Interviewer: The target is an ArpU family phage packaging/lysis transcriptional regulator from Enterococcus.

Its sequence is: MLQFDYDKKQTQKNVKDFLRYGRKIRNMYQSSLSIRSSSNYSLAPSYGNGGHSDRVERAAMIRIEAQEEWKEIEAALNLMNDPNKTIIKQKFLSSDIPSDIECYMEMGLSSSAYYRLVPKALEEFAFCYRGGELVAWTY

The starting minibinder is: PSEEIKKAIEIIKGLIDKLQSLLSDEEGDPDEVHFNLRLYFAMLYQILKEAAPEFIEELLEVLASGDPEKKREFLEKLEEAIS

Predicted starting complex, target first:
Amino acid sequence: MLQFDYDKKQTQKNVKDFLRYGRKIRNMYQSSLSIRSSSNYSLAPSYGNGGHSDRVERAAMIRIEAQEEWKEIEAALNLMNDPNKTIIKQKFLSSDIPSDIECYMEMGLSSSAYYRLVPKALEEFAFCYRGGELVAWTY
Amino acid sequence: PSEEIKKAIEIIKGLIDKLQSLLSDEEGDPDEVHFNLRLYFAMLYQILKEAAPEFIEELLEVLASGDPEKKREFLEKLEEAIS
């Protein structure tokens, strides 16, 4: 039967936009952990205080939601091979996004190899995330 | 009412053939074989999600394993089910 086709440029854009969101999810998860860690004694659940309980429950819910979303990103990364996996993690998911030059210098790639690989890394992430959910299919 | 199902079965059969060919390909460029395996498994996921969702959990487990033999076995199982 006929094979599907996909829009490479749109798929790459979808992944870039999604990974920008993925960085926010990671920060929410880390922030939720920080809130829980730093406030355990001052927010130790007061027995019978609904306001403190609501705050703790909301923080726990935020962390659970962030964990579940981040799990899907990690699952996709675990299906990817290097060097594409490293490109995604460093260039699109790190806290401080390095320049392209910093990235390929640290990876030991030539600039021509790096720039050829970036679009393929974005597309590979799209194939691996939730069974292809980010792919812009054109069937 | 079975026209859409017949179409989905034809697409799935074509994807199985392509995937089995890629899994057996030892002469092609390994990077292109790997890239195409990911692409065609994503296509299979897309169609199975609608046509045979009972296979999705196993497909994801097989993909996470990274084991080519489990991938071949899954494809054979799927082919038997739609025959």

Designer: All the structures here are computer models of binder and target together, and the binding outcomes are predicted from them, not measured.

Interviewer: The first mutant is Tyr45→Glu, in the binder's second helix, where the tyrosine rests against the target's Arg130 and Gly131. How does it fare?

Designer: Predicted affinity is far lower, and the model finds no convincing way to dock it. Glutamate might seem a good partner for an arginine, but this target loop probably favors the ring's broad surface. The starting design remains the parent.

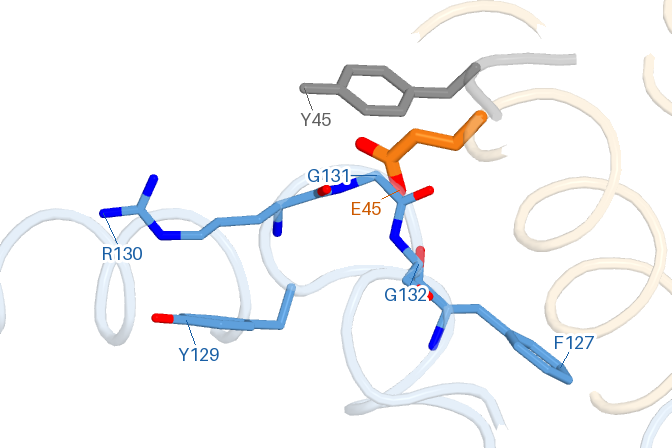
Tyr45→Glu laid onto the parent's pose near target Arg130 and Gly131, with the old side chain gray, the new one orange and target residues blue. Only one of the repeated predictions is pictured each time, with dashes for its possible hydrogen bonds; the discussion ignores those that don't recur across predictions.

Interviewer: In the binder's third helix, Leu63 only grazes the target's Leu79. What does Leu63→Val do?

Designer: It is predicted to strengthen binding greatly, and this mutant becomes the parent. Valine packs against Leu79, and the binder's Arg38 now does too. The shorter side chain may let the binder settle closer to this hydrophobic spot.

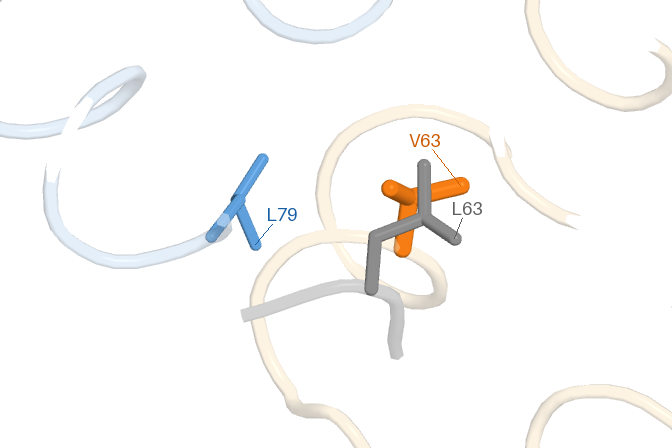
Leu63→Val beside target Leu79.

Interviewer: In this parent, the binder's Tyr45 lies against the target's Gly131. What about Tyr45→Asp?

Designer: The mutant ranks far lower, with no reliable binding arrangement, so tyrosine stays. Both acids remove the ring and put a charge near the loop backbone, and either change could be responsible.

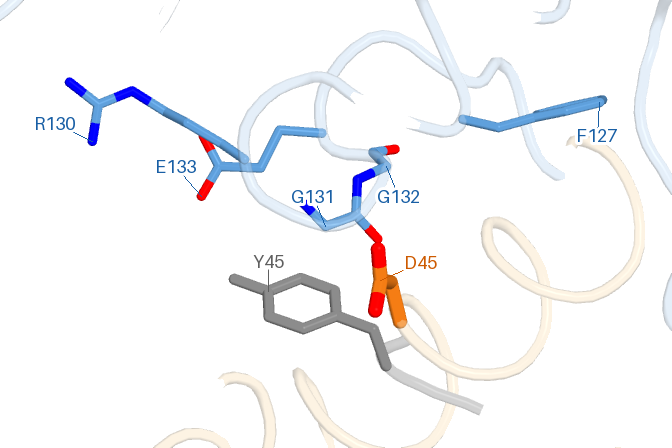
Tyr45→Asp laid onto the parent's pose near target Arg130, Gly131 and Gly132.

Interviewer: Ala42→Trp changes a residue in the binder's second helix that sits against the target's Phe127 and Trp137. What happens?

Designer: Predicted binding is sharply reduced, and the model cannot place the binder with confidence. Alanine already reaches both rings, so there is probably no room for tryptophan.

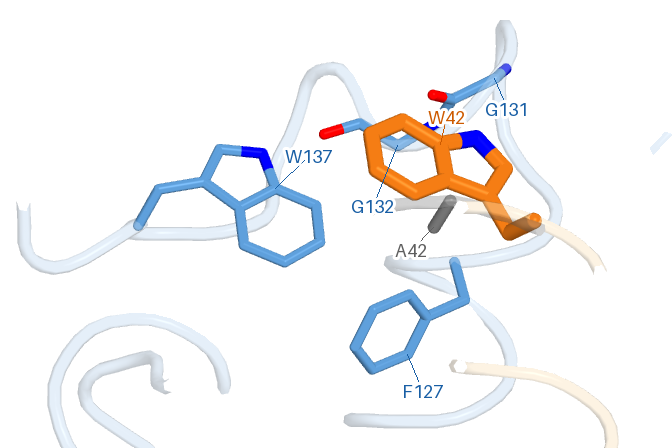
Ala42→Trp with target Phe127 and Trp137.

Interviewer: A helical turn along, the binder's Gln46 contacts the target's Phe4 and Trp137 and hydrogen-bonds to its Tyr139. How does Gln46→Met compare?

Designer: It is much less likely to bind, by the model, and no dependable complex emerges. Methionine has a similar reach but lacks the amide, which suggests that hydrogen bonding matters here despite the aromatic surroundings.

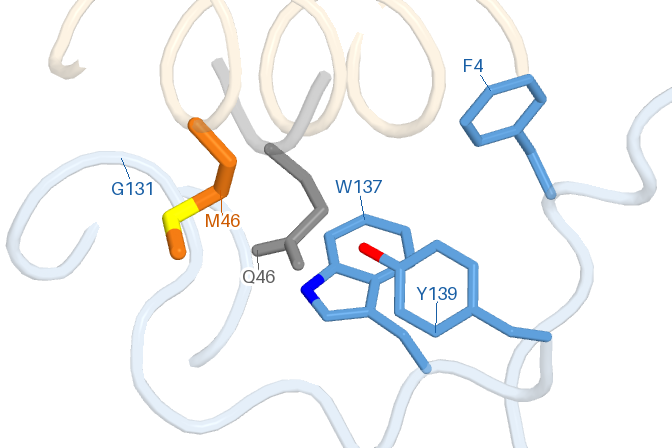
Gln46→Met with target Phe4, Trp137 and Tyr139.

Interviewer: Arg38, on the same binder helix, hydrogen-bonds to the backbone of the target's Leu79 and packs against Leu79, Phe127 and Cys128. What comes of Arg38→Met?

Designer: Predicted affinity is higher, and the mutation is carried forward. Methionine keeps the contacts with Phe127 and Cys128, a nonpolar patch that plausibly prefers an uncharged chain. The binder's His34 takes over the bond to the Leu79 backbone, giving up its bond to the target's Asn81, and the binder's Phe35 gains contact with the target's Glu124.

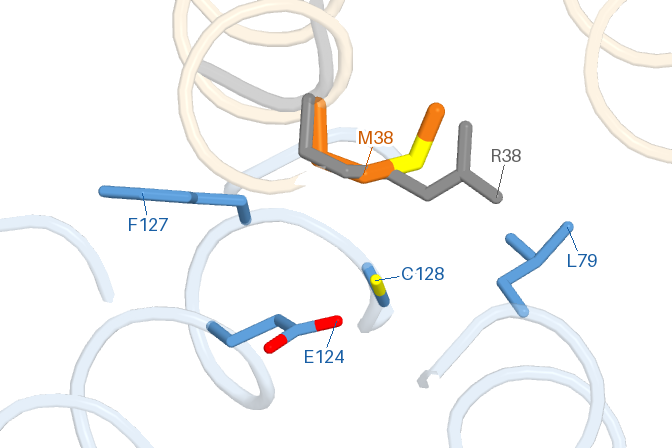
Arg38→Met with target Leu79, Phe127 and Cys128.

Interviewer: In the binder's first helix, Ile11 just brushes the target's Leu2. And Ile11→Val?

Designer: Predicted binding is essentially unchanged, so the parent keeps isoleucine. Valine packs against Leu2, but the two branched, hydrophobic residues seem to serve equally well.

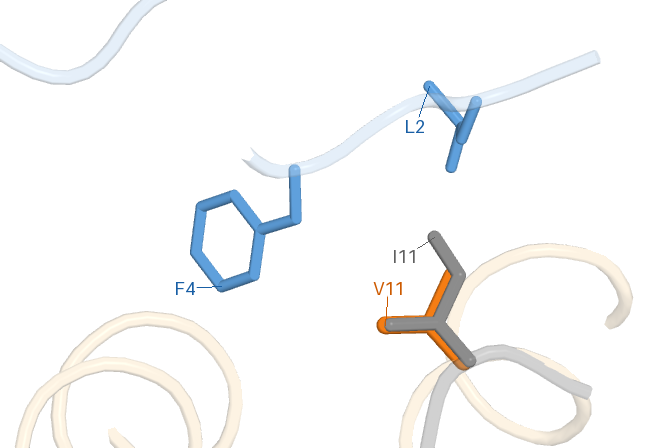
Ile11→Val near target Leu2 and Phe4.

Interviewer: The binder's His34 now hydrogen-bonds to the target's Glu124 and Leu79 backbone while leaning on its Asn81. What does the model make of His34→Arg?

Designer: The mutant ranks far below the parent and has no trustworthy docked position. Arginine could pair with a glutamate in principle, but it is probably too long to fit where the compact ring bridges its partners.

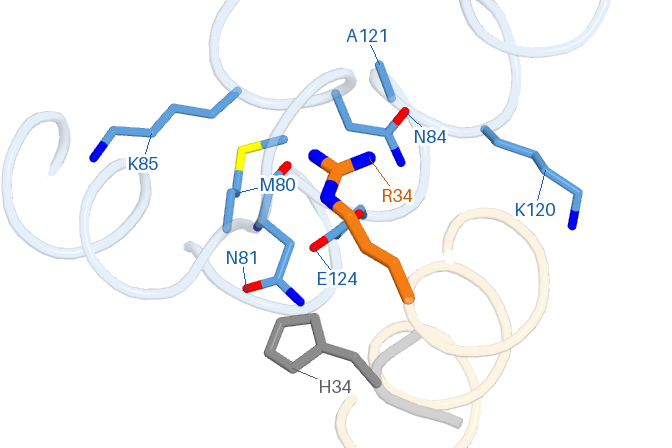
His34→Arg laid onto the parent's pose near target Asn81 and Glu124.

Interviewer: Nearby, the binder's Glu32 forms a salt bridge with the target's Lys120. What is the result of Glu32→Trp?

Designer: It is predicted to weaken binding severely, leaving the placement uncertain. The mutation removes the charge and adds a large hydrophobic ring, and this mutant alone cannot separate those effects.

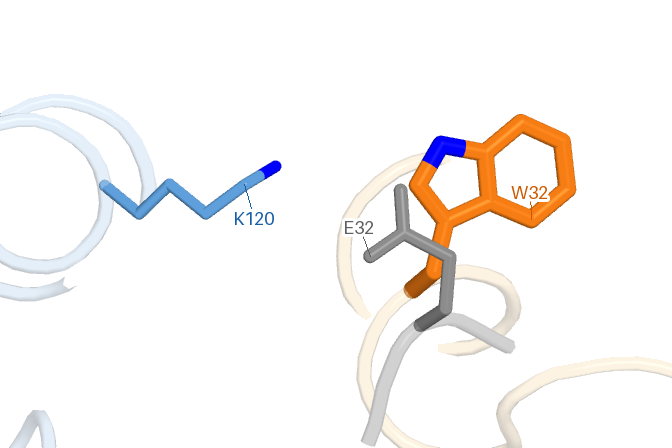
Glu32→Trp laid onto the parent's pose beside target Lys120.

Interviewer: Back at the binder's Ala42, against the target's Phe127 and Trp137, how does Ala42→Lys do?

Designer: Predicted affinity is much lower, with no credible complex. Lysine would bury a charge among the rings and, like tryptophan, is much larger than alanine. Lack of space would explain both results.

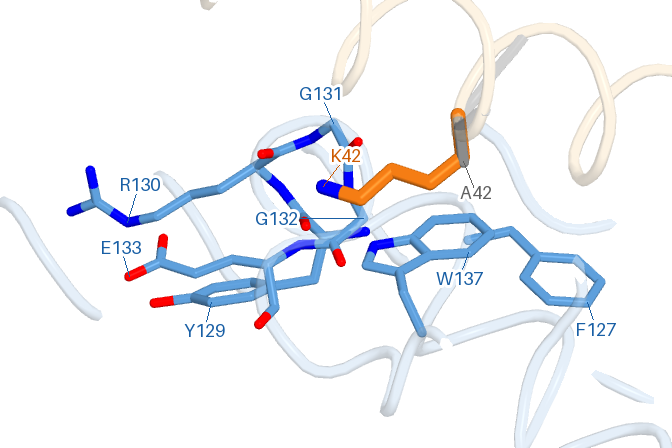
Ala42→Lys laid onto the parent's pose near target Phe127 and Trp137.

Interviewer: The binder's Phe35 lies along a target helix, touching Lys120, Glu123, Glu124 and Phe127. What about Phe35→Glu?

Designer: By the model, this mutant is far less likely to bind, and it finds no settled position. Glutamate gives up the ring's packing and brings a negative charge toward the target's glutamates, which likely outweighs any attraction to Lys120.

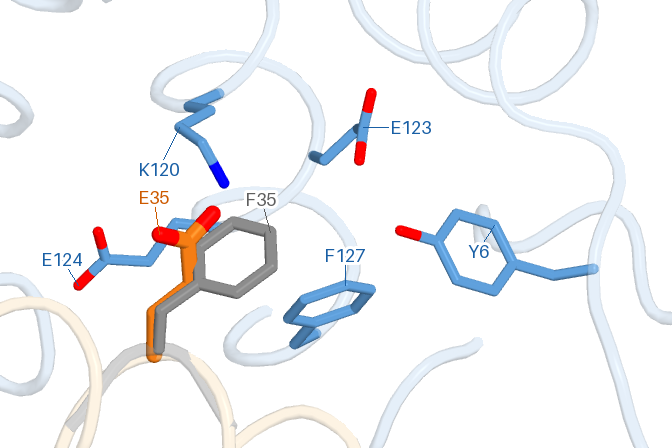
Phe35→Glu laid onto the parent's pose near target Lys120, Glu123, Glu124 and Phe127.

Interviewer: Gly14, in the binder's first helix, makes only glancing contact with the target's Met1. What follows from Gly14→Trp?

Designer: Predicted binding is greatly reduced, and the docking becomes unreliable. Losing so faint a contact hardly explains that. Tryptophan may crowd the start of the target chain or disturb the binder's own helices.

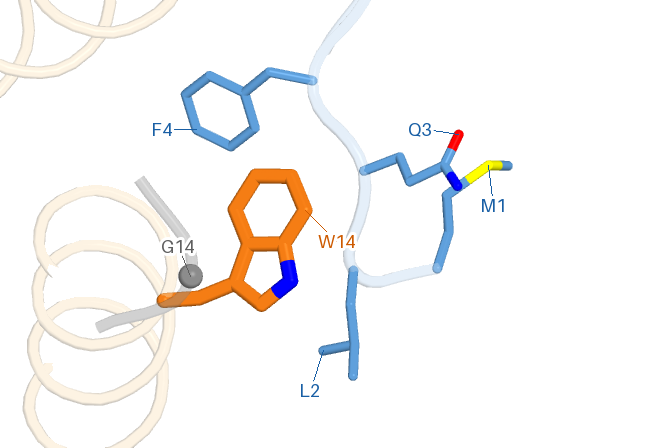
Gly14→Trp near target Met1, Leu2, Gln3 and Phe4.

Interviewer: Glu32→Asp returns to the binder residue that pairs with the target's Lys120. Where does it rank?

Designer: About level with the parent, which keeps glutamate. The shorter aspartate makes no lasting contact with the target, so the salt bridge appears dispensable. That points to tryptophan's bulk or hydrophobicity as the likelier problem earlier.

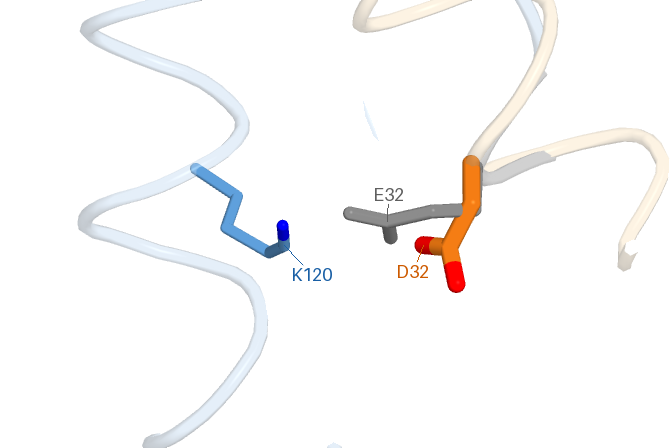
Glu32→Asp with target Lys120.

Interviewer: In the binder's third helix, Ala64 has a marginal contact with the target's Leu79. What does Ala64→Pro do?

Designer: Predicted affinity holds about steady, and alanine stays. Proline does pack against Leu79, but it also tends to strain helices, which may offset the added contact.

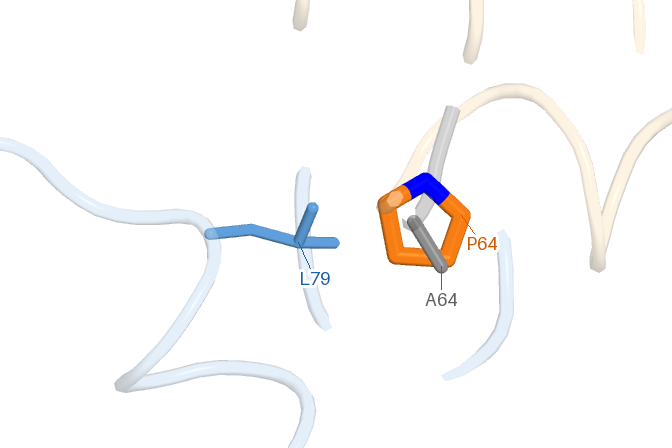
Ala64→Pro beside target Leu79.

Interviewer: How about His34→Gln, at the binder residue linking the target's Leu79 backbone, Asn81 and Glu124?

Designer: The mutation is predicted to weaken binding drastically, and the model settles on no clear arrangement. Glutamine can hydrogen-bond, but its flexible chain may not present those groups as the rigid ring does.

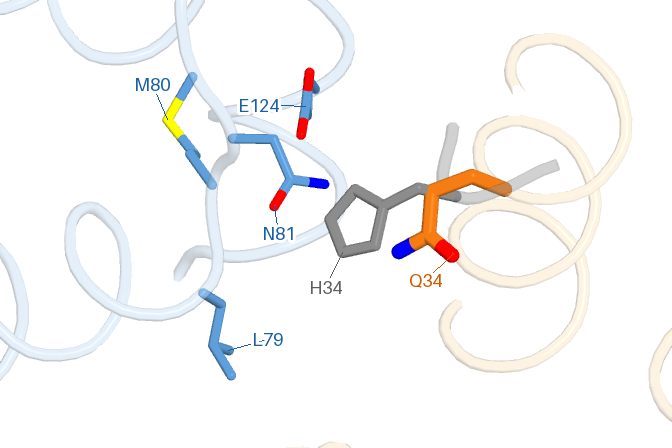
His34→Gln with target Leu79, Asn81 and Glu124.

Interviewer: Phe35→His alters the binder ring that covers the target's Lys120, Glu123, Glu124 and Phe127. What is the prediction?

Designer: It ranks lower, so phenylalanine stays. Histidine loses Glu123 but keeps the other contacts and hydrogen-bonds to Glu124, while the binder's Gln46 gains a bond to the target's Gly131 backbone. A ring seems to preserve the docking that glutamate lost, yet the new bonds apparently cannot replace the larger nonpolar face.

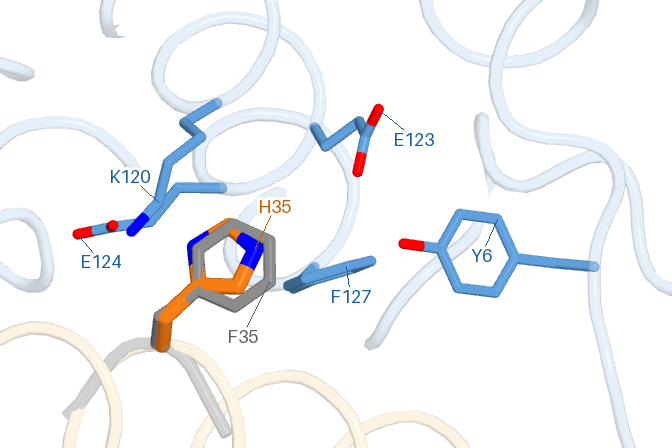
Phe35→His with target Lys120, Glu123, Glu124 and Phe127.

Interviewer: Asp31, early in the binder's second helix, scarcely reaches the target's Asn81 and Asp82. How does Asp31→Tyr turn out?

Designer: Predicted binding is improved, making this the new parent. Tyrosine packs against the target's Pro83, Asn84, Leu117 and Lys120 and hydrogen-bonds to Asn84. It probably helps by covering surface that aspartate left unused, and perhaps by removing a negative charge near Asp82.

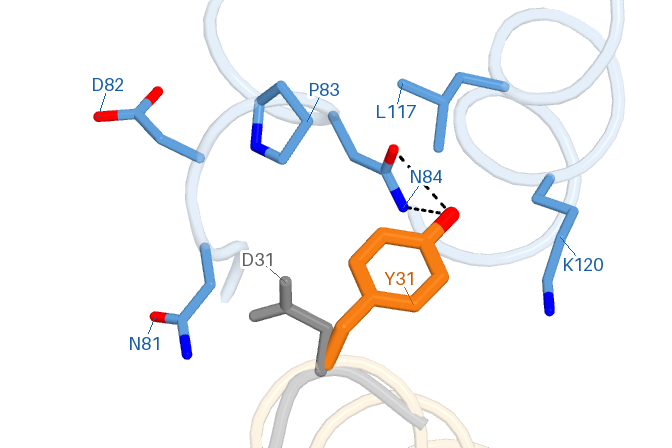
Asp31→Tyr with target Pro83, Asn84, Leu117 and Lys120.

Interviewer: The binder's His34 still touches the target's Asn81 and bonds to its Glu124 and Leu79 backbone. What happens with His34→Asn?

Designer: Predicted affinity is lower, so histidine stays. Asparagine remains against Asn81 but makes neither hydrogen bond. It seems small enough to fit, unlike arginine and perhaps glutamine, but too short to bridge the site.

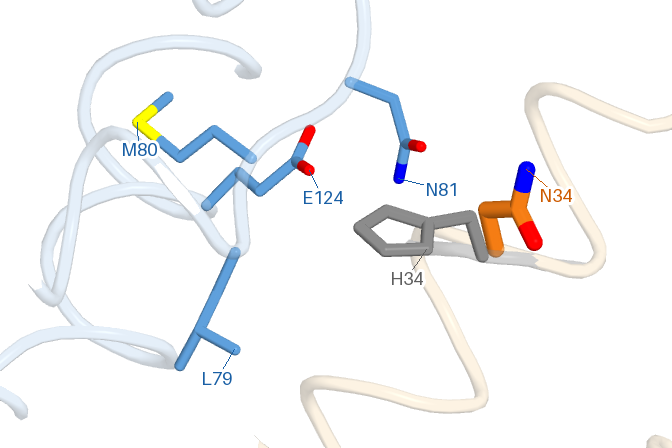
His34→Asn with target Leu79, Asn81 and Glu124.

Interviewer: In the binder's first helix, Glu10 lightly touches the target's Met1. What about Glu10→Ala?

Designer: Predicted binding is much the same, and the parent is retained. Alanine has no persistent contact with the target, so this peripheral position probably contributes little.

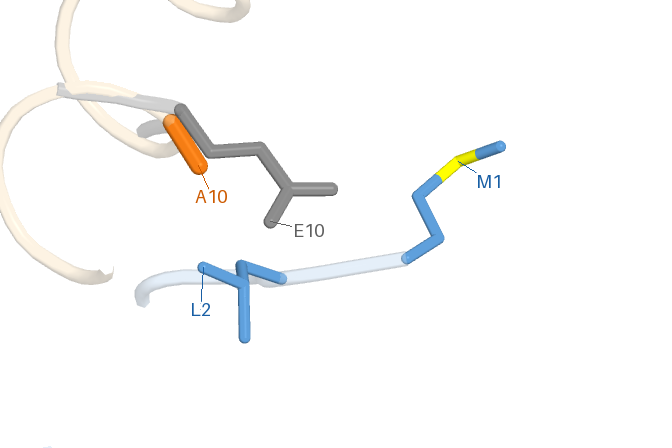
Glu10→Ala near target Met1 and Leu2.

Interviewer: Which design comes out best overall?

Designer: The one carrying Leu63→Val, Arg38→Met and Asp31→Tyr. It ranks far above the start, and the model is confident about its interface.

Its sequence is: PSEEIKKAIEIIKGLIDKLQSLLSDEEGDPYEVHFNLMLYFAMLYQILKEAAPEFIEELLEVVASGDPEKKREFLEKLEEAIS

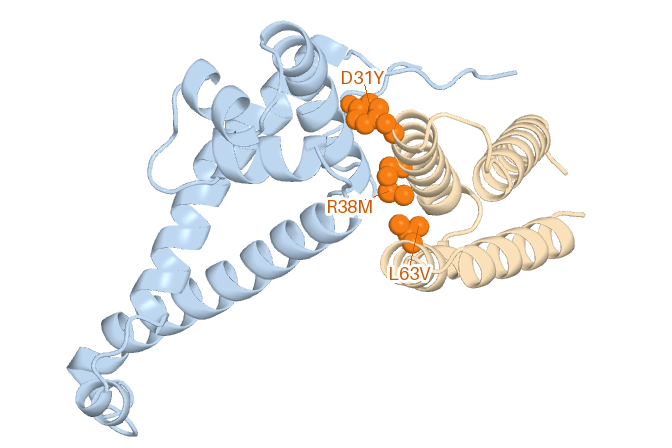
The whole final complex, with the target pale blue, the binder pale orange and the side chains that differ from the start as orange spheres.

Interviewer: So what does this target want from a binder?

Designer: The predictions favor an interface carried by the binder's second helix. They favor tyrosine at 31, covering the target's Pro83, Asn84, Leu117 and Lys120, and histidine at 34, bridging its Leu79 backbone and Glu124. Phenylalanine at 35 and methionine at 38 give nonpolar packing around the target's Phe127, and a small alanine at 42 fits against Phe127 and Trp137.

Further along, they favor tyrosine at 45 against the target's Gly131 and a hydrogen-bonding glutamine at 46. The binder's Leu39, Met43 and Ile47 add hydrophobic contacts across the target's Phe4, Tyr6, Phe127 and Trp137, though no mutant tests them. In the third helix, valine at 63 suits the target's Leu79.

The model argues against large side chains at binder positions 14 and 42, tryptophan at 32, acids at 35 and 45, methionine at 46, and every replacement tried for His34. It tolerates the modest changes at 10, 11, 32 and 64, where gaining or losing a contact leaves predicted binding about the same.